# Designing a minibinder against a tail assembly chaperone

The site on this tail assembly chaperone posed a problem of mixed chemistry. Its helices exposed hydrophobic side chains among acidic, basic and amide groups, so a binder had to cover nonpolar surface while compensating any polar groups that it cut off from water.

Target sequence: MTKTLSLSDLNARAASEKAFEFEYLIEGEGTGVFISVLGQHCASVAKAINAEVNDRRRKQAVAAARNAKARPDSAEYEPIEDDIAFGQRLAALRITGWRGIAEDFTPERALQLCQDNPDVASQALDASNNLANFMKPSPAK

Starting binder, a helical design of 83 residues: MRSLKKLLSFPSAKKILKRLLKKFAKKVAKGEDIEKSLKEFIKEFKKKVSKYGDDPEFDKEDISYLRLIFLAHLEYGNFSKNN

Folding the sequences together gives this model.
Amino acid sequence: MTKTLSLSDLNARAASEKAFEFEYLIEGEGTGVFISVLGQHCASVAKAINAEVNDRRRKQAVAAARNAKARPDSAEYEPIEDDIAFGQRLAALRITGWRGIAEDFTPERALQLCQDNPDVASQALDASNNLANFMKPSPAK
Amino acid sequence: MRSLKKLLSFPSAKKILKRLLKKFAKKVAKGEDIEKSLKEFIKEFKKKVSKYGDDPEFDKEDISYLRLIFLAHLEYGNFSKNN
């Protein structure tokens, strides 16, 4: 930090709108696959997260109403697959591009990638939710 | 994920999962490091479910799914509180 920071340098919302690229790691080893994500503070990402959360809240409210009618020992819980699918959708909605994958990026393919590879989903969430990834200056001029 | 899916078909194991997710999400909300909370969550989950028979051996895939579920739960909580 040898330079004076501007208001734009400190703007986390604006910084989150520029994609951050990470290498997908399997057990700590680089794969040559690089995935680009927007930060969670980005307005479009935050809006998409809120939509997914509200959909999930509605589903949980329906389940809660059903379980309130059931005996405590016969309450029904959502299958684990629903919890996983929610996480996969959350991860995929912040992915904006990739390289090192033969197919061209599409949002549908990003979701499939997260569905087939849980570590991709987790690493995308980690990268998107770490503000430091978006506030760091570019090394290139 | 076969071991984790089979284990969580039991309502008691699913209840433990939900309780621990809430517990450790509160710790993160109060400032505890996410990775520390995740490791403790997994450790405590393994311990609590082992009393339903076998000590579960979660492979790398199982741990990956538990991590994803945990991170997603944190986001659910953060956005559900909205203002």

All structures and changes in binding described here were predicted by computation, and none was observed experimentally. Each trial was made from, and compared with, the baseline, meaning the best design up to that point. Substitutions always refer to the binder.

## Trial 1

Pro11→Lys/Lys18→Ala/Leu71→Phe was predicted to be severely damaging. In binder helix 4, Leu71 had lain against target Ser122 and Leu125, whereas the bulkier phenylalanine kept only Leu125. In helix 2, contact with target Tyr77 passed from position 11 to Ala18. Binder Lys5 also lost its salt bridge to target Glu81, so the damage could have arisen in several places.

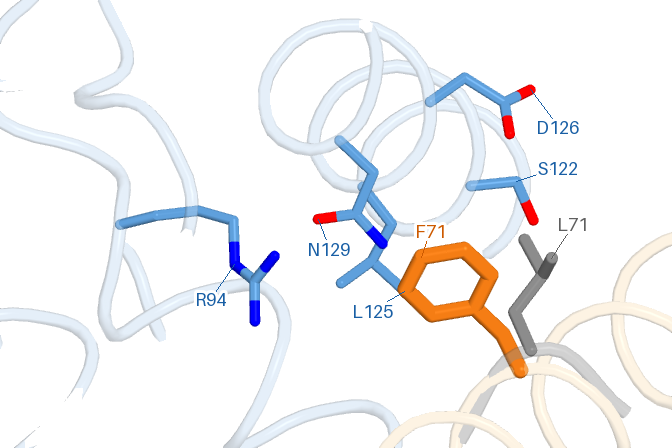
Leu71→Phe is shown with the old side chain in gray, the new one in orange, and target residues, including Ser122 and Leu125, in blue. Dashes in these pictures mark polar contacts in a single prediction; only those that persist from model to model count as bonds in the text.

## Trial 2

Phe10→Tyr/Tyr65→Leu/Ser80→Val reduced predicted binding. In helix 4, Leu65 still met target Ile84 and Pro118, though perhaps less fully than the broad tyrosine ring had. Binder Val80 settled against target Arg57, while loop position 10 stayed off the interface. Binder Met1 and Lys5 lost their contacts.

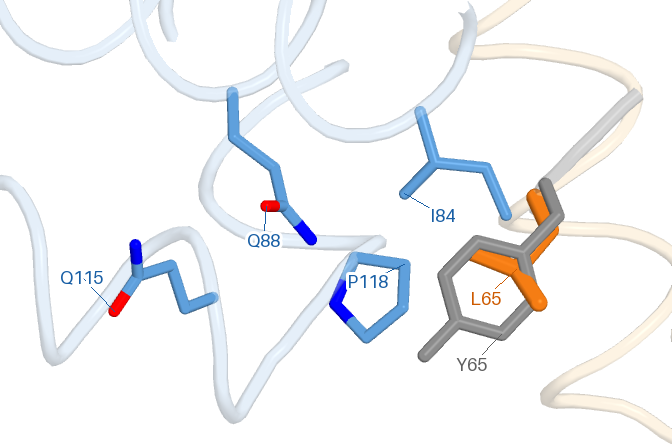
Tyr65→Leu is shown beside target Ile84 and Pro118.

## Trial 3

With Lys18→Arg/Ser64→Gln/Glu75→Lys, predicted binding was sharply reduced, and the binder could not be placed reliably. In helix 4, Glu75 had formed a salt bridge with target Arg94, and Ser64 a hydrogen bond with target Asp119. Putting a positive charge beside the arginine was a plausible cause, although it was not tested alone.

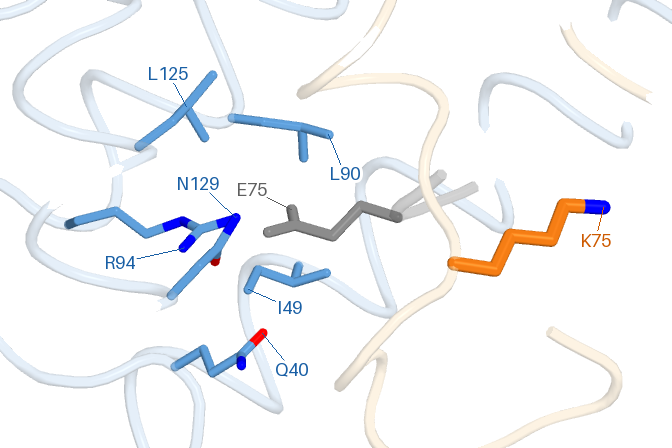
Glu75→Lys is drawn with target Ile49, Leu90 and Arg94.

## Trial 4

Lys15→Ala/Ile69→Leu/Glu75→Asp was predicted to be damaging. Binder Asp75 kept the polar links to target Arg94 and Asn129 but, being one methylene shorter, no longer touched Ile49 or Leu90. This suggested that length mattered as well as charge. Binder Leu69 retained the isoleucine's partners and position 15 had been marginal, but Arg67 and Ala72 lost their contacts.

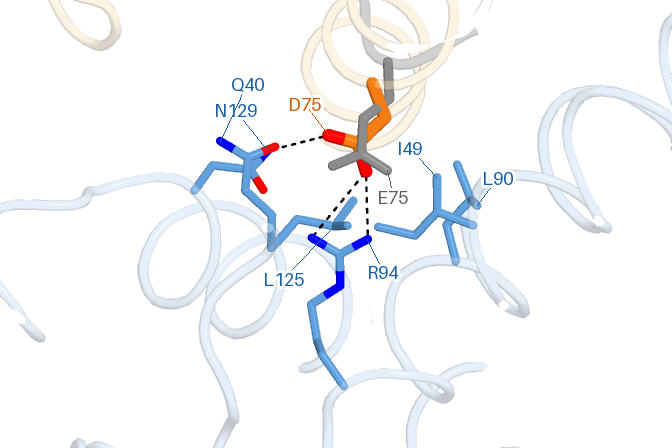
Glu75→Asp appears among target Ile49, Leu90, Arg94 and Asn129.

## Trial 5

After Lys5→Tyr/Tyr76→Trp, predicted binding was reduced. In helix 4, Tyr76 had fitted among target Val53, Arg56, Arg57 and Phe86; the larger indole kept the hydrophobic pair and lost both arginines. In helix 1, Tyr5 covered target Ile80, Glu81 and Ile84 but lacked the lysine's charge for pairing with Glu81. The salt bridge from binder Lys14 to target Asp83 also disappeared.

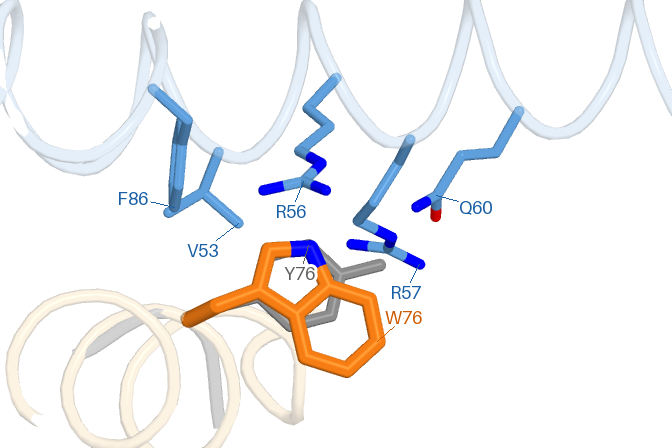
Tyr76→Trp is shown with target Val53, Arg56, Arg57 and Phe86.

## Trial 6

Leu68→Phe/Glu75→Tyr was predicted to be highly damaging. Leu68, in helix 4, had rested on the target's small Gly87 and Ala121. Phenylalanine spread to target Gln88 and Leu125, and the binder shifted position. Binder Tyr75 hydrogen-bonded to target Asp126, giving up Ile49, Leu90 and the Arg94 salt bridge. Added bulk, lost charge or both may have been responsible.

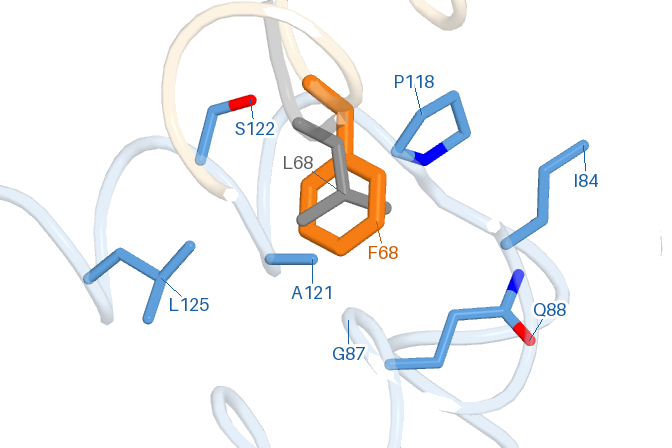
Leu68→Phe is drawn near target Gly87, Gln88, Ala121 and Leu125.

## Trial 7

Leu17→Ala/Leu71→Met/Tyr76→Trp led to reduced predicted binding. Binder Trp76 this time kept the tyrosine's partners and added target Gln60. However, the flexible Met71 only grazed target Leu125, and Ala17 lost a faint contact with target Ile80. As in the earlier tryptophan variant, binder Lys14 lost its salt bridge to target Asp83.

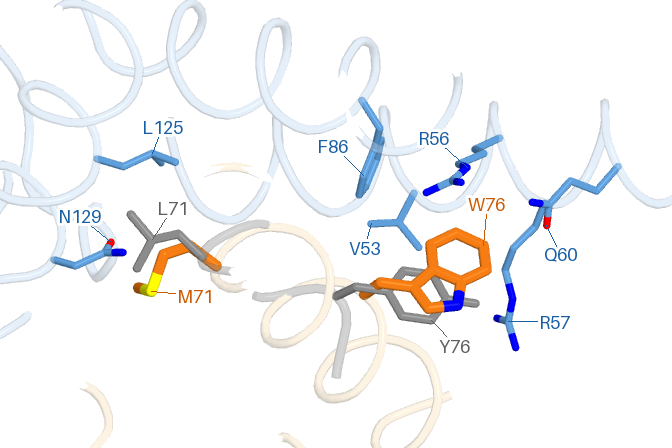
Tyr76→Trp/Leu71→Met appears with target Arg56, Arg57, Gln60, Phe86 and Leu125.

## Trial 8

Leu8→Ser/Glu61→Arg/Phe79→Val was predicted to be advantageous, and all three substitutions entered the baseline. In helix 1, Ser8 stayed against target Ile80 and added a hydrogen bond to Glu81. In helix 4, Arg61 reached target Pro118, where glutamate had made no lasting contact; a positive charge may also have suited the target's nearby Asp116 and Asp119.

Binder Val79 gave up target Ala46 and Ile49 but kept Asn50 and Val53, and the binder backbone at 76 and 79 gained hydrogen bonds to target Arg57. These gains may together have outweighed the contacts lost by binder Met1 and Lys5.

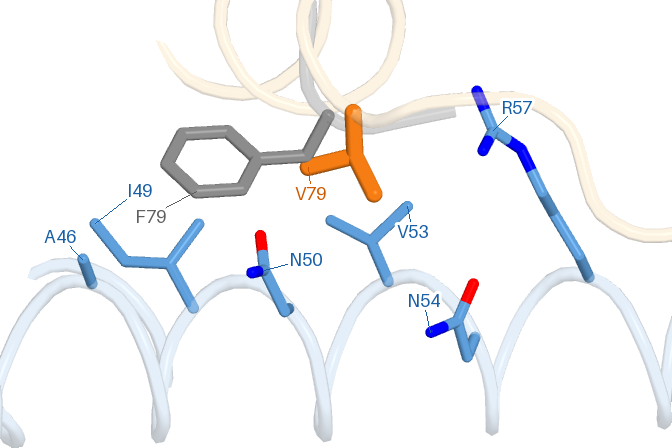
Phe79→Val is shown with target Ala46, Ile49, Asn50, Val53 and Arg57.

## Trial 9

Leu71→Ile/Val79→Met greatly reduced predicted binding. Binder Ile71 still touched target Leu125, and Met79 still met target Asn50 and Val53, but both backbone hydrogen bonds to Arg57 were gone. The longer methionine, or the β-branched isoleucine, may have altered how the helix sat.

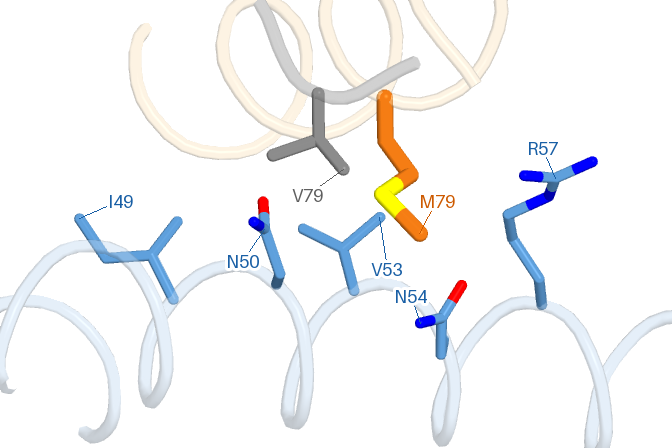
Val79→Met is drawn beside target Asn50, Val53 and Arg57.

## Trial 10

Lys5→Ile/Leu68→Ser was predicted to be very damaging, and no dependable complex emerged. Binder Lys5 had by now only brushed target Glu81, whereas Leu68 had filled the space by target Gly87, Gln88 and Ala121. The likelier explanation was that serine was too small to occupy it.

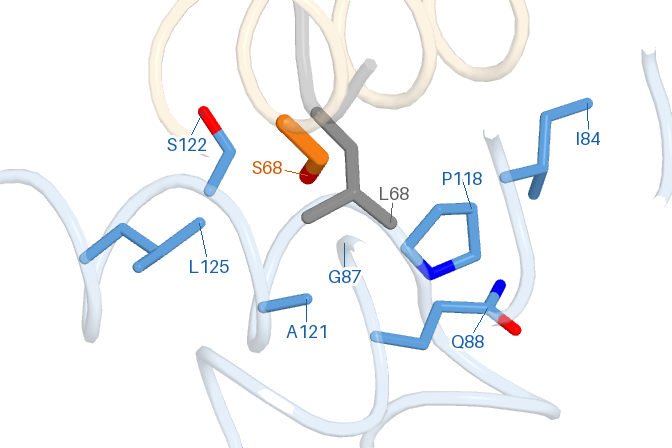
Leu68→Ser appears with target Gly87, Gln88 and Ala121.

## Trial 11

With Leu68→Asn/Gly77→Val, predicted binding was improved, and both substitutions were carried forward. Binder Asn68 hydrogen-bonded to the backbone of target Pro118 and Ser122 and to the Ser122 side chain, while lying against Ala121 and Leu125. An amide close to leucine in size could plausibly fill the space and satisfy polar groups too.

Binder Arg61 and Ser64 gained hydrogen bonds to target Asp116 and Ser122, respectively. Val77 made no persistent contact, though replacing glycine may have steadied binder helix 4.

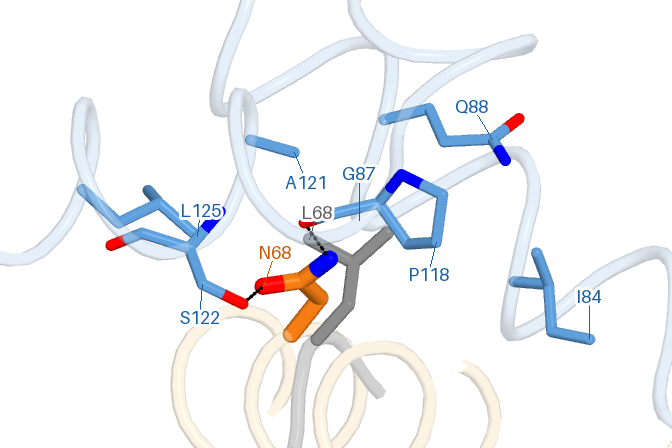
Leu68→Asn is shown among target Pro118, Ala121, Ser122 and Leu125.

## Trial 12

Leu17→Phe/Leu21→Met was predicted to be damaging. In helix 2, Leu17 had touched target Ile80 and Asp83; phenylalanine kept only Ile80, and binder Met21 scarcely reached Asp83. Contacts along helix 1 rearranged, and binder Lys14 lost a salt bridge to target Glu78, suggesting that the new side chains disturbed their neighbours.

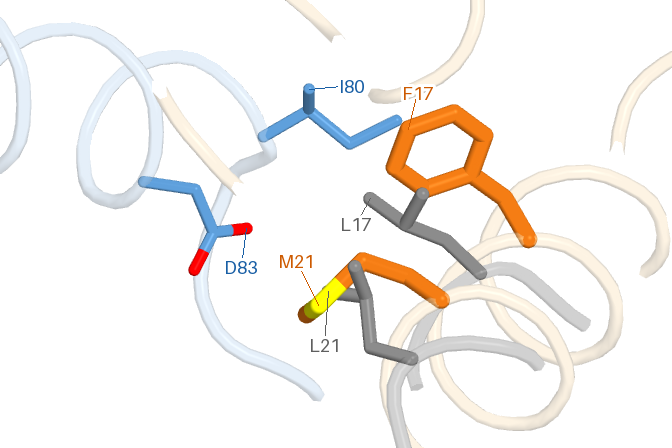
Leu17→Phe/Leu21→Met is drawn with target Ile80 and Asp83, the old binder overlaid on the new pose.

## Trial 13

Val79→Trp/Asn83→Leu reduced predicted binding. Binder Trp79 reached target Ala46 and Ile49, as the original phenylalanine had. The binder's terminal Leu83 traded a hydrogen bond to target Asn54 for contact with Asn50, Val53 and Arg57. The extra hydrophobic coverage apparently did not repay that lost bond and the separation of binder Asn68 from target Ala121 and Leu125.

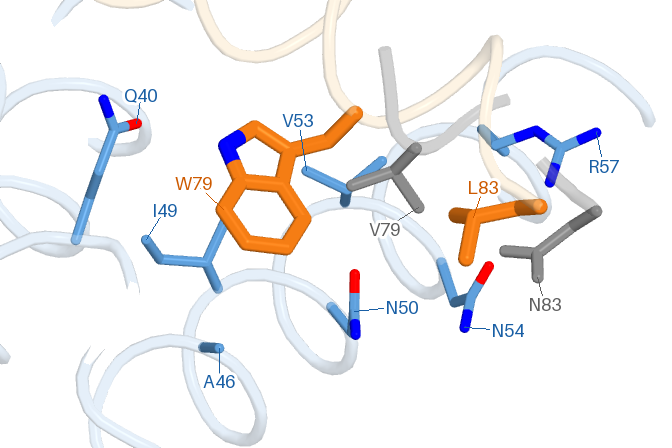
Val79→Trp/Asn83→Leu appears with target Ala46, Ile49, Asn50, Val53 and Asn54.

## Trial 14

Leu20→Val/Ser64→Ala/Lys81→Arg left predicted binding essentially unchanged, and the baseline was kept. Binder positions 20 and 81 lay off the interface. Ala64 lost the serine's hydrogen bonds to target Asp119 and Ser122 but nestled against Pro118 and Asp119, suggesting that small size mattered more here than the hydroxyl.

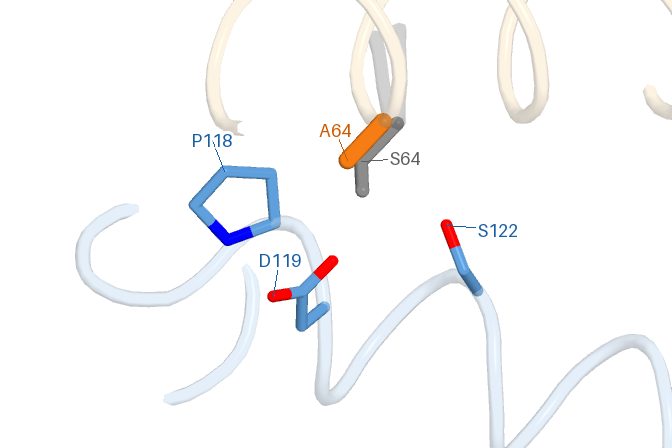
Ser64→Ala is shown beside target Pro118, Asp119 and Ser122.

## Trial 15

Ser64→His/Asn68→His/Glu75→Ile was predicted to be severely damaging. No trustworthy binding geometry was found, leaving only the old contacts as a guide. The two rings may have crowded the target around Pro118 and Ser122, and isoleucine could not replace the salt bridge to target Arg94.

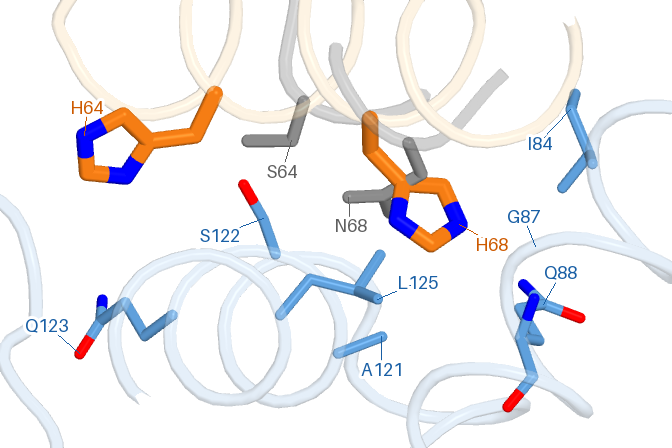
Ser64→His/Asn68→His is drawn near target Gly87, Ala121, Ser122 and Leu125.

## Trial 16

Ser64→Asp/Arg67→Tyr/Ile69→Leu strongly reduced predicted binding and left the binder's placement uncertain. Binder Arg67 had paired with target Asp126, and Ser64 with target Asp119, so removing a positive charge and adding a negative one probably suited this acidic stretch poorly. Binder Ile69 had touched target Asp83 and Ile84, and its altered branching may have contributed.

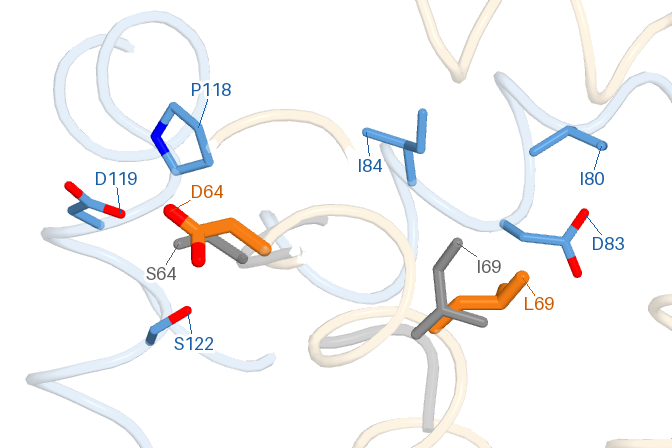
Ser64→Asp/Ile69→Leu appears with target Asp83, Ile84, Pro118 and Asp119, the variant overlaid on the earlier design's pose.

## Trial 17

Lys14→Leu/Arg67→Leu/Glu75→Asp was predicted to be highly damaging, with no well-defined complex. Leucines could not maintain the salt bridges from binder Lys14 to target Glu78 and Asp83, or from binder Arg67 to target Asp126. The shorter acid at 75 may again have fallen short of target Ile49 and Leu90.

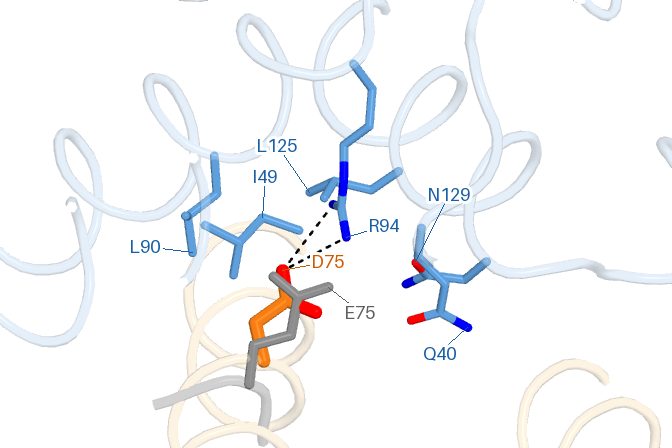
Glu75→Asp is shown with target Ile49, Leu90 and Arg94.

## Trial 18

After Asn68→Phe/Ser80→Tyr, predicted binding was reduced. Binder Phe68 made broad contact, including target Ile84, Gln88 and Pro118, but could form none of the amide's hydrogen bonds. Binder Tyr80 stayed against target Arg57 without the serine's hydrogen bond, and binder Glu75 lost target Leu90. Aromatic contact seemed a poor exchange for these interactions.

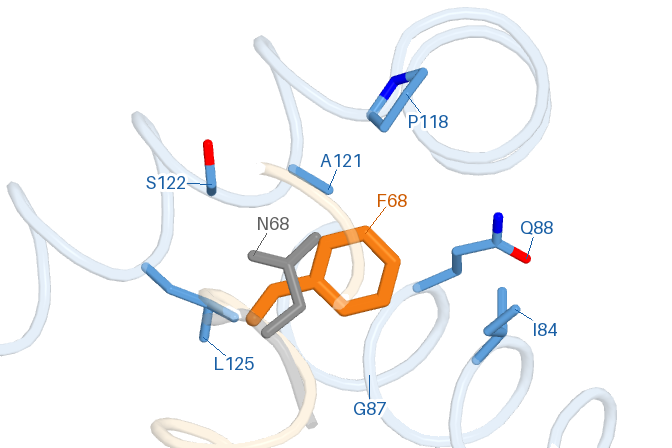
Asn68→Phe is drawn among target Ile84, Gly87, Gln88, Pro118 and Ala121.

## The final design and what the target favored

The best design overall came from trial 11. It carried Leu8→Ser/Glu61→Arg/Leu68→Asn/Gly77→Val/Phe79→Val, with a confidently modelled interface and improved predicted binding relative to the start.

Final sequence: MRSLKKLSSFPSAKKILKRLLKKFAKKVAKGEDIEKSLKEFIKEFKKKVSKYGDDPEFDKRDISYLRNIFLAHLEYVNVSKNN

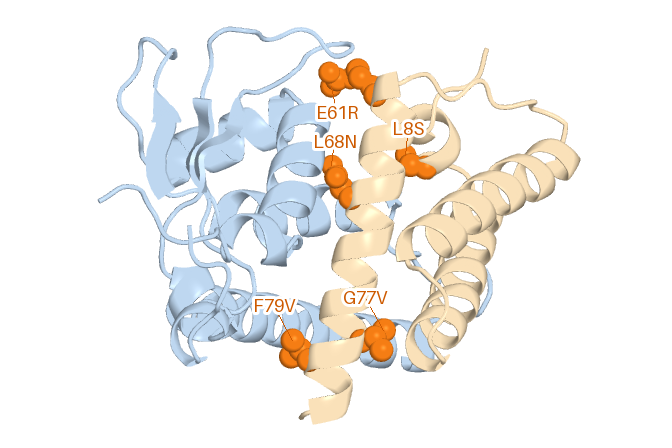
The whole final complex is shown with the target in pale blue, the binder in pale orange and the substituted side chains as orange spheres.

Because substitutions always came in groups, the preferences at single positions were inferences. Binder helix 4 carried most of the interface. There the predictions favored a medium-sized amide at 68 for target Pro118 and Ser122, and a glutamate at 75 long enough to touch target Ile49 and Leu90 while pairing with Arg94. They also favored arginines at 61 and 67 along the target's acidic stretch, and a small residue at 64.

The favored packing came from binder Tyr65 and Ile69 against target Ile84, Leu71 against target Leu125, Ala72 and Tyr76 against target Phe86, and a compact Val79 against target Val53. Outside helix 4, binder Ser8, Lys14 and Leu17 matched target Ile80 and the acids around it.

The predictions disfavored variants that replaced binder Glu75, Leu71 or Tyr76, removed the charge at 14 or 67, enlarged 64 or 79, or put serine or a ring at 68. Overall, they favored moderately sized side chains with matched polar partners over added hydrophobic bulk.